# Editing a minibinder against a chemotaxis-specific methylesterase

The target is a chemotaxis-specific methylesterase from Pseudomonadota.

Target sequence, possibly a single domain: MSKIRVLSVDDSALMRQIMTEIINSHSDMEMVATAPDPLVARDLIKKYNPDVLTLDVEMRAWTASIFWKN

Starting binder sequence: PKKLKIDLDKLSEEELRELLEEILENFGEVFGEDDEEEAVRRFKELMADANEDDFNIIVIRAGGRLIPIAFREKYLKAVLRLILTFYEVFVQ

Modelled complex:
Amino acid sequence: MSKIRVLSVDDSALMRQIMTEIINSHSDMEMVATAPDPLVARDLIKKYNPDVLTLDVEMRAWTASIFWKN
Amino acid sequence: PKKLKIDLDKLSEEELRELLEEILENFGEVFGEDDEEEAVRRFKELMADANEDDFNIIVIRAGGRLIPIAFREKYLKAVLRLILTFYEVFVQ
Repeated sequence: MSKIRVLSVDDSALMRQIMTEIINSHSDMEMVATAPDPLVARDLIKKYNPDVLTLDVEMRAWTASIFWKN
Repeated sequence: PKKLKIDLDKLSEEELRELLEEILENFGEVFGEDDEEEAVRRFKELMADANEDDFNIIVIRAGGRLIPIAFREKYLKAVLRLILTFYEVFVQ
């Protein structure tokens, strides 16, 4: 049974670590990558084609905007 | 309130969707529809050139944070389990 592949975006390194621990605590999931911003996330999403994405809307890095799709 | 304990493996797909809707009602009333629509629009821009088929997008509030979650429909059970963990970690 293949694991569900998760990618998380958050500009906080601590939060990316926390999310990784949470995701990997589930035996049916794995964190395949984390990204500090939406531009890096774009590249990683193409590379890993994740099944689940989590994104923290509250960005502290360099922009107030987040890329979304409907 | 204590941790929620539900055997997700015994629920049908329809029951899992009903549980998700119940959980989101408790979260969704914390922020308005405009926040959800904005989260969805911006998430779709993130997926620009990526495979976006079958993704559902929900936004939860946990511990004062908005956490948009996009997931392929067939992983509803796993997402529910993840949301329950977010409750335990961030909202308790």

All structures and outcomes described here are computed predictions, plausible but unverified by measurement.

## Round 1

The starting binder, our first template, receives Val40Leu/Glu52Pro/Tyr75Trp. Val40 in helix 2 and loop residue Glu52 make no lasting target contact, while loop residue Tyr75 rests against target Ile4 and Asp51.

Scoring places the variant far below the template, and the model finds no reliable binding arrangement. Tryptophan may crowd the site, or proline may distort its loop, but the effects cannot be separated.

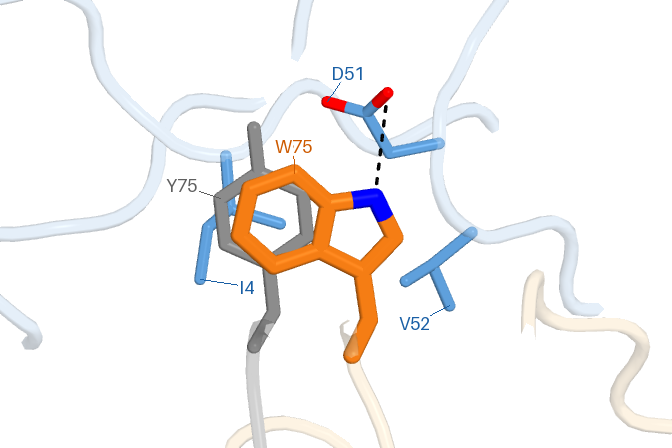
Binder Tyr75Trp, with the old side chain in gray, the new one in orange, and target Ile4, Asp51 and Val52 in blue. Each close-up shows one of several predicted models, with close polar atoms joined by dashes; the text counts only contacts that most of the models share.

## Round 2

The edits are Leu46Met/Ala70Asn. Binder Leu46 in helix 2 touches target Pro38 and Leu55. Ala70 in binder strand 3 lies against target Leu53, their backbones hydrogen-bonded.

Much of the predicted affinity is lost, and the complex becomes uncertain. A polar asparagine may be poorly suited to this hydrophobic strand pairing, although the more flexible methionine could also contribute.

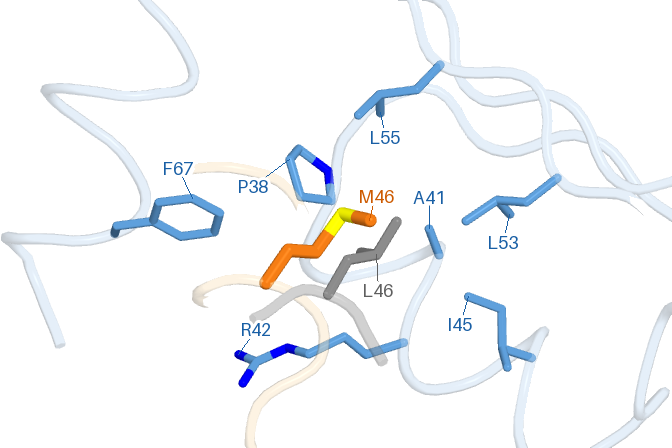
Binder Leu46Met among target residues including Pro38, Ile45, Leu53 and Leu55.

## Round 3

Glu45Asp/Leu82Tyr changes a helix 2 glutamate that grazes target Arg42 and a helix 3 leucine that sits against target Ile23.

The pair appears to impair modelled binding severely, leaving no dependable placement for the binder. One plausible cause is that tyrosine is too large and polar for the space beside the target helix.

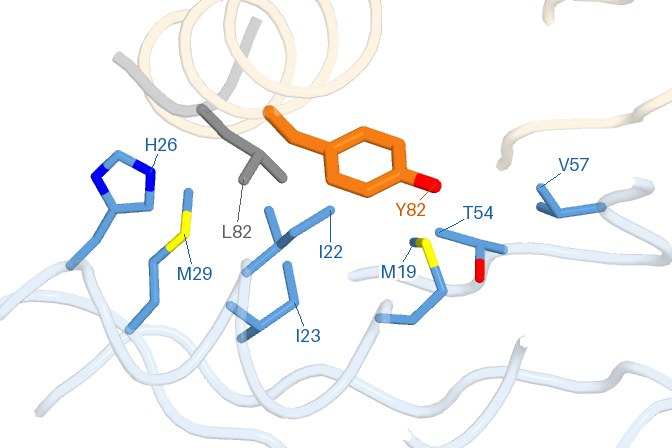
Binder Leu82Tyr near target Met19, Ile22, Ile23, His26 and Met29.

## Round 4

Glu45Lys/Leu46Phe alters neighbours in binder helix 2, the first lightly touching target Arg42 and the second nestled against target Pro38 and Leu55.

The prediction falls far below the template, with no trustworthy complex to inspect. Lysine may be repelled by target Arg42, and a rigid aromatic ring may not fit where leucine does.

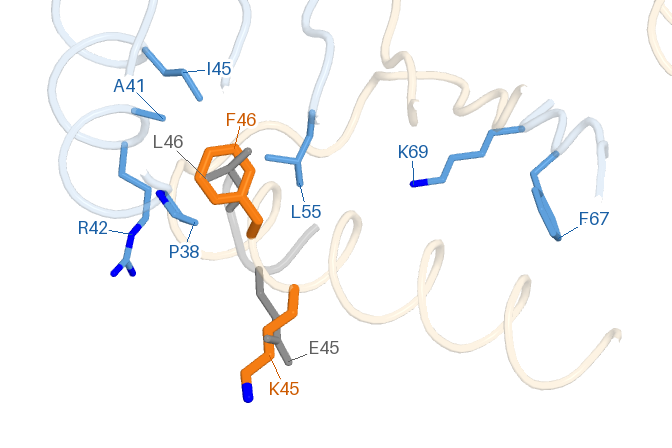
Binder Glu45Lys/Leu46Phe with target residues including Pro38, Arg42, Ile45 and Leu55.

## Round 5

Leu46Arg changes only the binder leucine that meets target Pro38 and Leu55.

As a result, predicted affinity drops. The binder shifts, and the arginine lies against target Phe67 instead. This nonpolar patch probably accommodates a charge poorly. Together with the methionine and phenylalanine variants, which carry other edits too, this suggests that leucine's shape also matters.

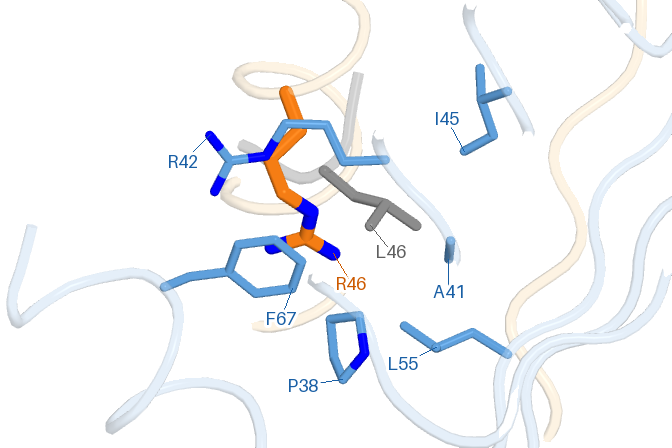
Binder Leu46Arg near target Pro38, Arg42, Leu55 and Phe67.

## Round 6

Ile67Gly removes a side chain in binder strand 3 that only brushes target Thr54 and Leu55.

The edit appears to weaken predicted binding greatly, and the model cannot settle on a complex. Such light contacts hardly explain the loss. Beta-branched isoleucine favors a strand whereas glycine is flexible, so the edit may loosen the strand that pairs with the target.

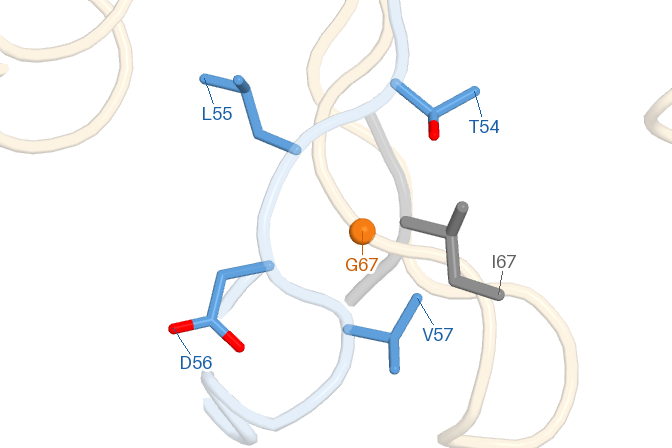
Binder Ile67Gly beside target Thr54, Leu55, Asp56 and Val57.

## Round 7

Pro68Ala changes the next residue of strand 3. The proline touches target Leu55 and Val57 and shares a backbone hydrogen bond with Leu55.

Scoring puts the predicted binding above the template's, so Pro68Ala is carried forward. Alanine keeps the bond and packing with target Leu55 but releases Val57. The binder repositions: its Glu38, Leu46 and Leu66 reach target Val57, Trp62 and Glu58, respectively, while its Arg72 loses contacts including a salt bridge to target Asp51. Removing proline's ring probably allows a more regular strand.

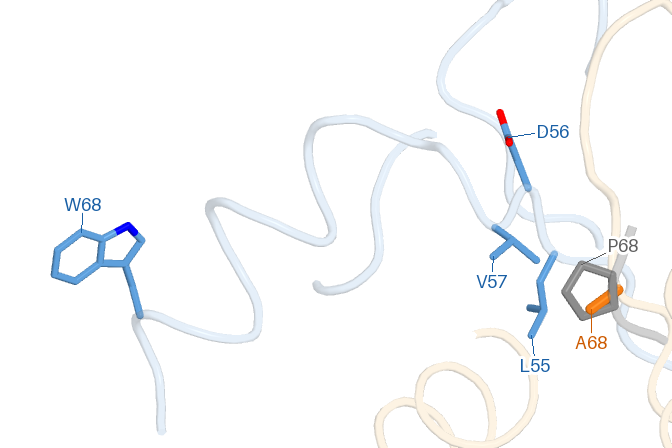
Binder Pro68Ala with target Leu55, Asp56, Val57 and Trp68.

## Round 8

Next comes Arg42Lys/Ala48Lys. Binder Arg42 in helix 2 leans on target Trp62, and binder loop residue Ala48 just reaches the target's own Arg42.

Predicted affinity is gained, and both edits join the template. Binder Lys42 touches target Trp62 and Val57 and hydrogen-bonds to the Val57 backbone, while binder Glu45 gains a salt bridge to target Arg42. Binder Lys48 sits near that same positive charge, which looks unfavorable. Position 42 is thus the likelier contributor, though neither edit is tested alone.

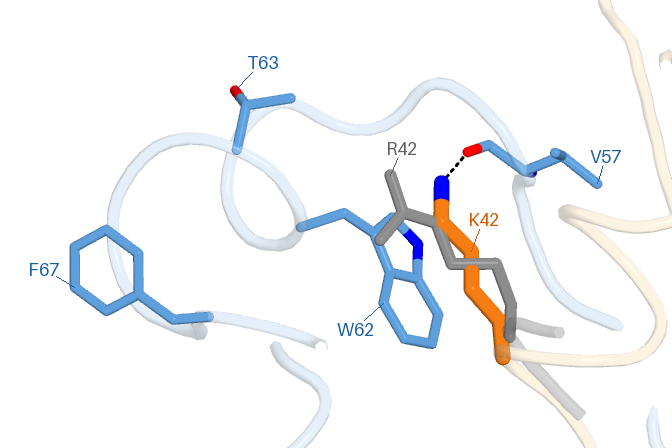
Binder Arg42Lys near target Val57, Trp62, Thr63 and Phe67.

## Round 9

Phe90Val replaces a ring in binder helix 3 that covers Met15, Ile18 and Ile22 on a target helix.

The edit appears to impair computed binding and is dropped. Valine makes no persistent contact, and binder Val89 also loses target Ile22. The shorter side chain probably cannot span this hydrophobic surface.

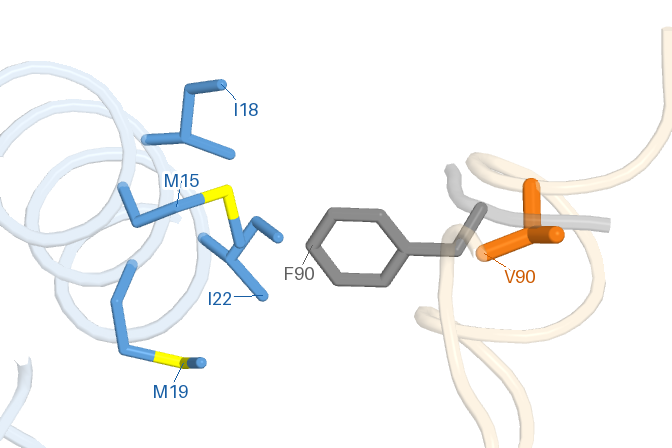
Binder Phe90Val opposite target Met15, Ile18, Met19 and Ile22.

## Round 10

The edits are Phe55Lys/Arg72Trp/Val79Ala. Binder Phe55 in strand 2 touches target Asp51, loop residue Arg72 hydrogen-bonds to target Asn49 and the Asp51 backbone, and Val79 in helix 3 skims target Met29 and Val52.

The model ranks this set far below the template. Binder Lys55 and Ala79 have no stable partners, and Trp72 only grazes target Asp51. A looser hold on that target loop may be responsible, as may poorer packing within the binder.

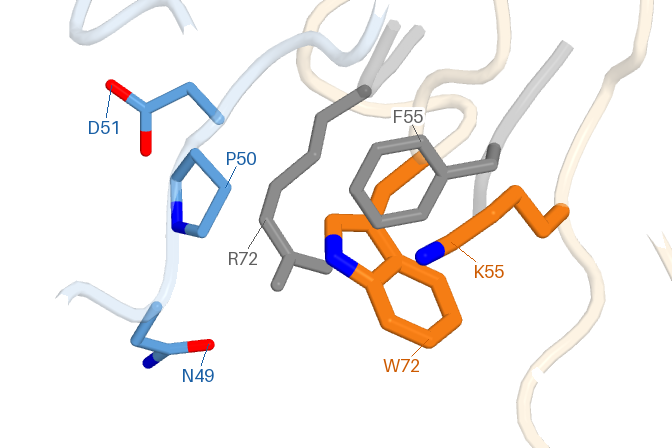
Binder Phe55Lys/Arg72Trp around target Asn49, Pro50 and Asp51.

## Round 11

Glu45Thr replaces the helix 2 glutamate that forms a salt bridge with target Arg42.

Predicted affinity is essentially neither gained nor lost, and the template stays. Threonine makes only glancing contact with target Arg42 and Trp62. The salt bridge seems to add little, as is common where water competes for the charges.

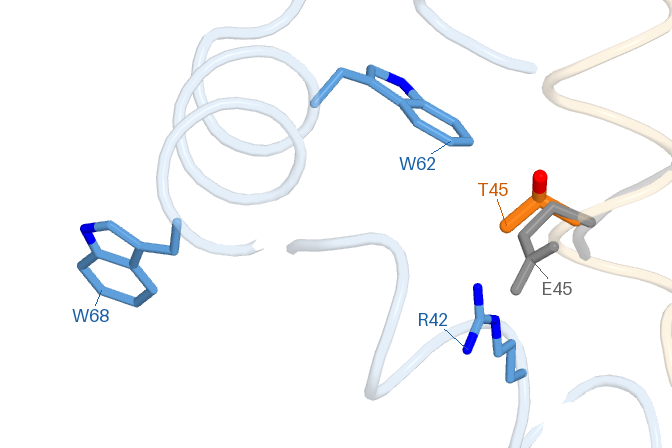
Binder Glu45Thr with target Arg42, Trp62 and Trp68.

## Round 12

Ala39Val/Phe90Ile changes a helix 2 alanine touching target Val57 and the helix 3 ring lying over target Met15, Ile18 and Ile22.

The pair appears to reduce modelled binding. Binder Val39 retains its partner, but Ile90 has no sustained contact. This echoes Phe90Val and suggests that hydrophobicity without reach is insufficient here.

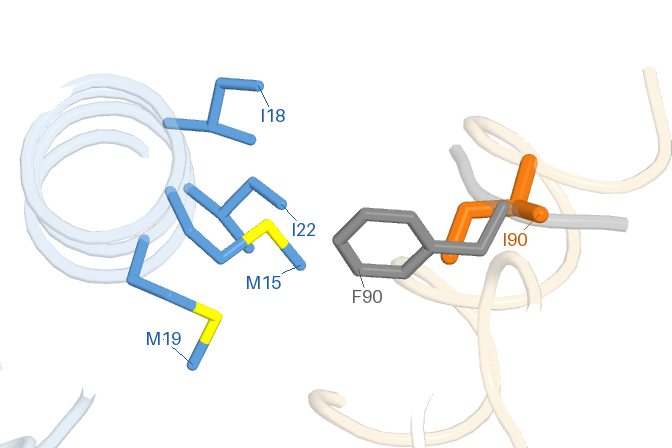
Binder Phe90Ile opposite target Met15, Ile18, Met19 and Ile22.

## Round 13

Phe43Gly removes a ring in binder helix 2 that rests on target Leu53.

Its computed binding comes out below the template's. Glycine scarcely reaches target Leu55, binder Leu46 takes up the Leu53 contact, and binder Arg72 loses its hydrogen bonds to target Asn49 and Asp51. Reduced hydrophobic burial and a less stable helix are both likely costs.

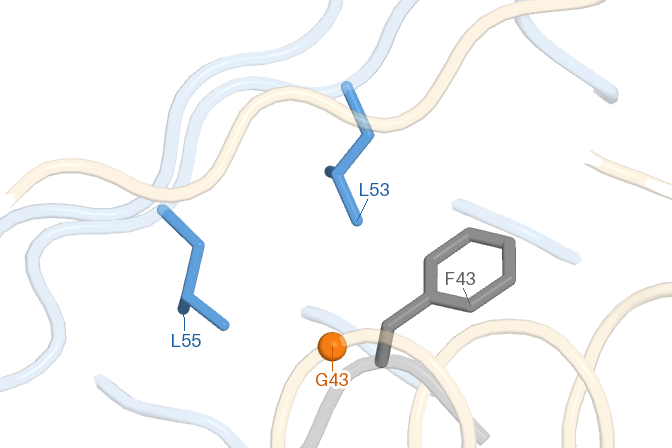
Binder Phe43Gly beside target Leu53 and Leu55.

## Round 14

Met47Gln alters a binder loop residue lying against target Ile45 and Leu53.

With this edit, expected affinity is lost. Glutamine touches the same residues, but elsewhere binder Glu45 loses its salt bridge and Ala68 its packing against target Leu55. Since the side chains are similar in size, the likely problem is a polar amide on a nonpolar surface.

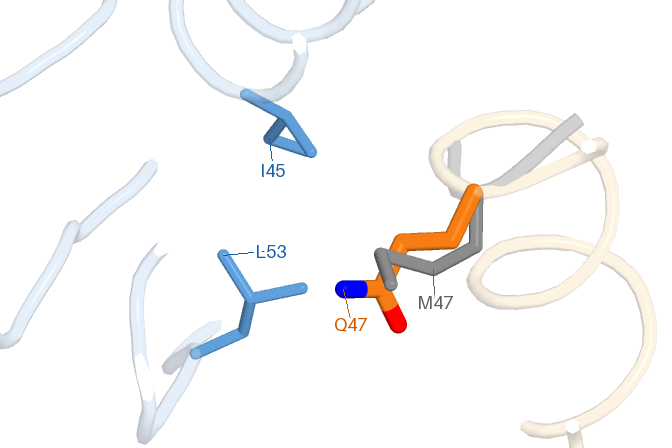
Binder Met47Gln with target Ile45 and Leu53.

## Round 15

The edits are Ala70Ile/Val79Thr/Phe90Tyr. Binder Ala70 in strand 3 pairs with the backbone of target Leu53. In helix 3, Val79 brushes target Met29 and Val52, and Phe90 covers target Met15, Ile18 and Ile22.

The combination appears to impair predicted binding. Ile70 adds packing against target Leu53 and Leu55, but binder Ala68 and Ile69 lose theirs. Thr79 grazes target Val52, and Tyr90 keeps only target Met15. Crowding along the strand or the added hydroxyl groups could account for the decline.

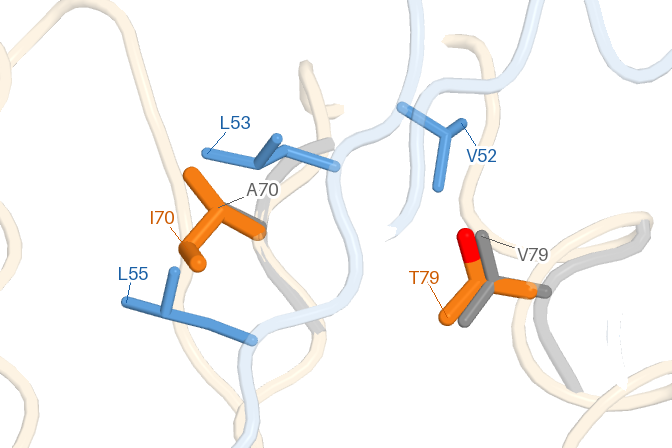
Binder Ala70Ile/Val79Thr near target Val52, Leu53 and Leu55.

## Round 16

The template receives Lys42Ala/Phe55Trp/Ile60Val. Binder Lys42 in helix 2 touches target Val57 and Trp62 and hydrogen-bonds to the Val57 backbone. In strand 2, Phe55 meets target Asp51, while Ile60 has no regular target partner.

Scoring places predicted binding far above the template's, and all three edits are carried forward. Ala42 keeps only target Trp62, Trp55 stays against target Asp51, and Val60 remains without a partner. Binder Tyr75 gains a hydrogen bond to target Asp51, while binder Arg65 loses its salt bridges to target Asp10 and Asp56. These contacts do not explain so large a gain. Alanine may steady the helix, or tryptophan may cover the target loop better.

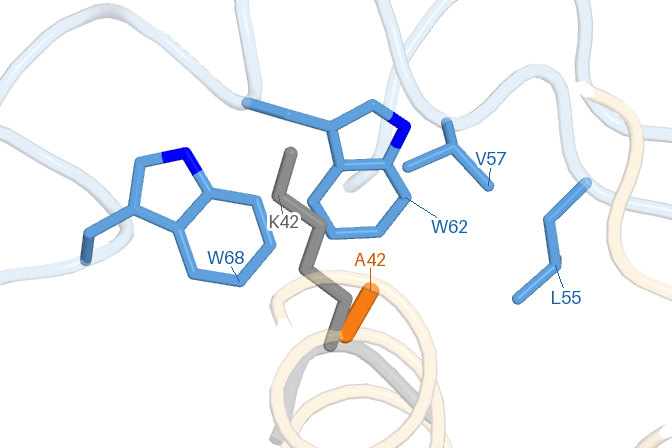
Binder Lys42Ala with target Leu55, Val57, Trp62 and Trp68.

## Round 17

Ala42Lys/Leu82Ile changes the helix 2 alanine on target Trp62 and the helix 3 leucine on target Ile23.

Predicted affinity falls sharply, so the template stays. The binder shifts, Lys42 recovers its bond to target Val57, and Ile82 touches target Ile23 and Met29. Binder Arg65 regains its salt bridges, but Phe90 loses target Met19. Either edit might disturb how helix 3 sits on the target.

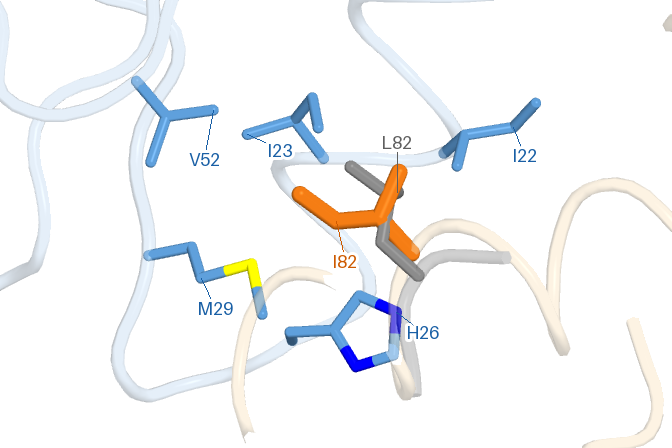
Binder Leu82Ile among target Ile22, Ile23, His26, Met29 and Val52.

## Round 18

The edits are Ala42Lys/Ala50Arg/Leu66Arg. Binder Ala42 touches target Trp62, and loop residue Ala50 has no lasting contact. Leu66 in strand 3 lies against target Val57 and Glu58 and pairs with the Val57 backbone.

The set appears to impair modelled binding greatly and is not kept. Lys42 again bonds to target Val57, and Arg50 hydrogen-bonds to target Asn49. Arg66 keeps the backbone pairing but trades Val57 packing for a salt bridge with target Glu58. Binder Arg65 gains salt bridges while leaving target Met15, Phe90 loses target Met19, and Tyr75 loses its bond to target Asp51. The new polar contacts probably fail to repay the lost packing and the cost of shedding water.

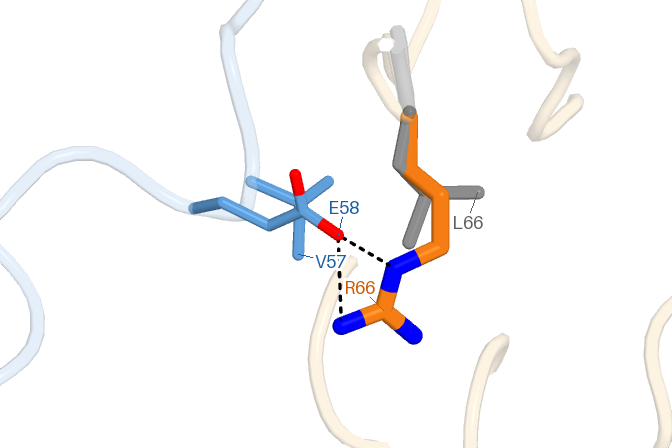
Binder Leu66Arg beside target Val57 and Glu58.

## The final design and what the target wants

The best design comes from round 16. It carries Arg42Ala/Ala48Lys/Phe55Trp/Ile60Val/Pro68Ala relative to the start and is predicted to bind far better, through a confidently modelled interface.

Final binder sequence: PKKLKIDLDKLSEEELRELLEEILENFGEVFGEDDEEEAVRAFKELMKDANEDDWNIIVVRAGGRLIAIAFREKYLKAVLRLILTFYEVFVQ

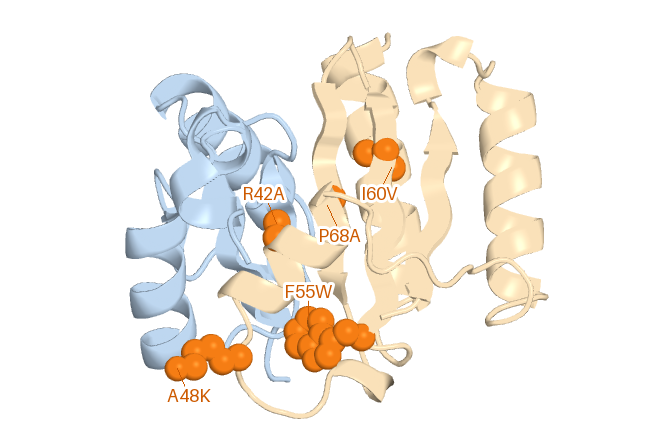
The final complex, with the target in pale blue, the binder in pale orange, and side chains that differ from the start as orange spheres.

The predictions favor a regular binder strand whose positions 66, 68 and 70 pair with the backbones of target Val57, Leu55 and Leu53. Alanine is preferred to proline at 68, and isoleucine to glycine at 67. Leu66 and Ala70 also look worth keeping, though that evidence comes from combined edits.

Around this strand, they favor well-fitted hydrophobic side chains. Binder Phe43, Leu46 and Met47 cover target Pro38, Ile45, Leu53, Leu55 and Trp62. Binder Leu82, Phe86, Val89 and Phe90 cover the target helix from Met15 to Ile23, with position 90 apparently needing phenylalanine's reach. Aromatic residues at binder positions 55 and 75 meet target Asp51. Alanine is the preferred choice at binder position 42, since both returns to lysine fare far worse, although always alongside other edits.

The predictions argue against glycine in the contacting helix or strand, against polar or charged groups on the hydrophobic patches, and against giving up packing to gain salt bridges.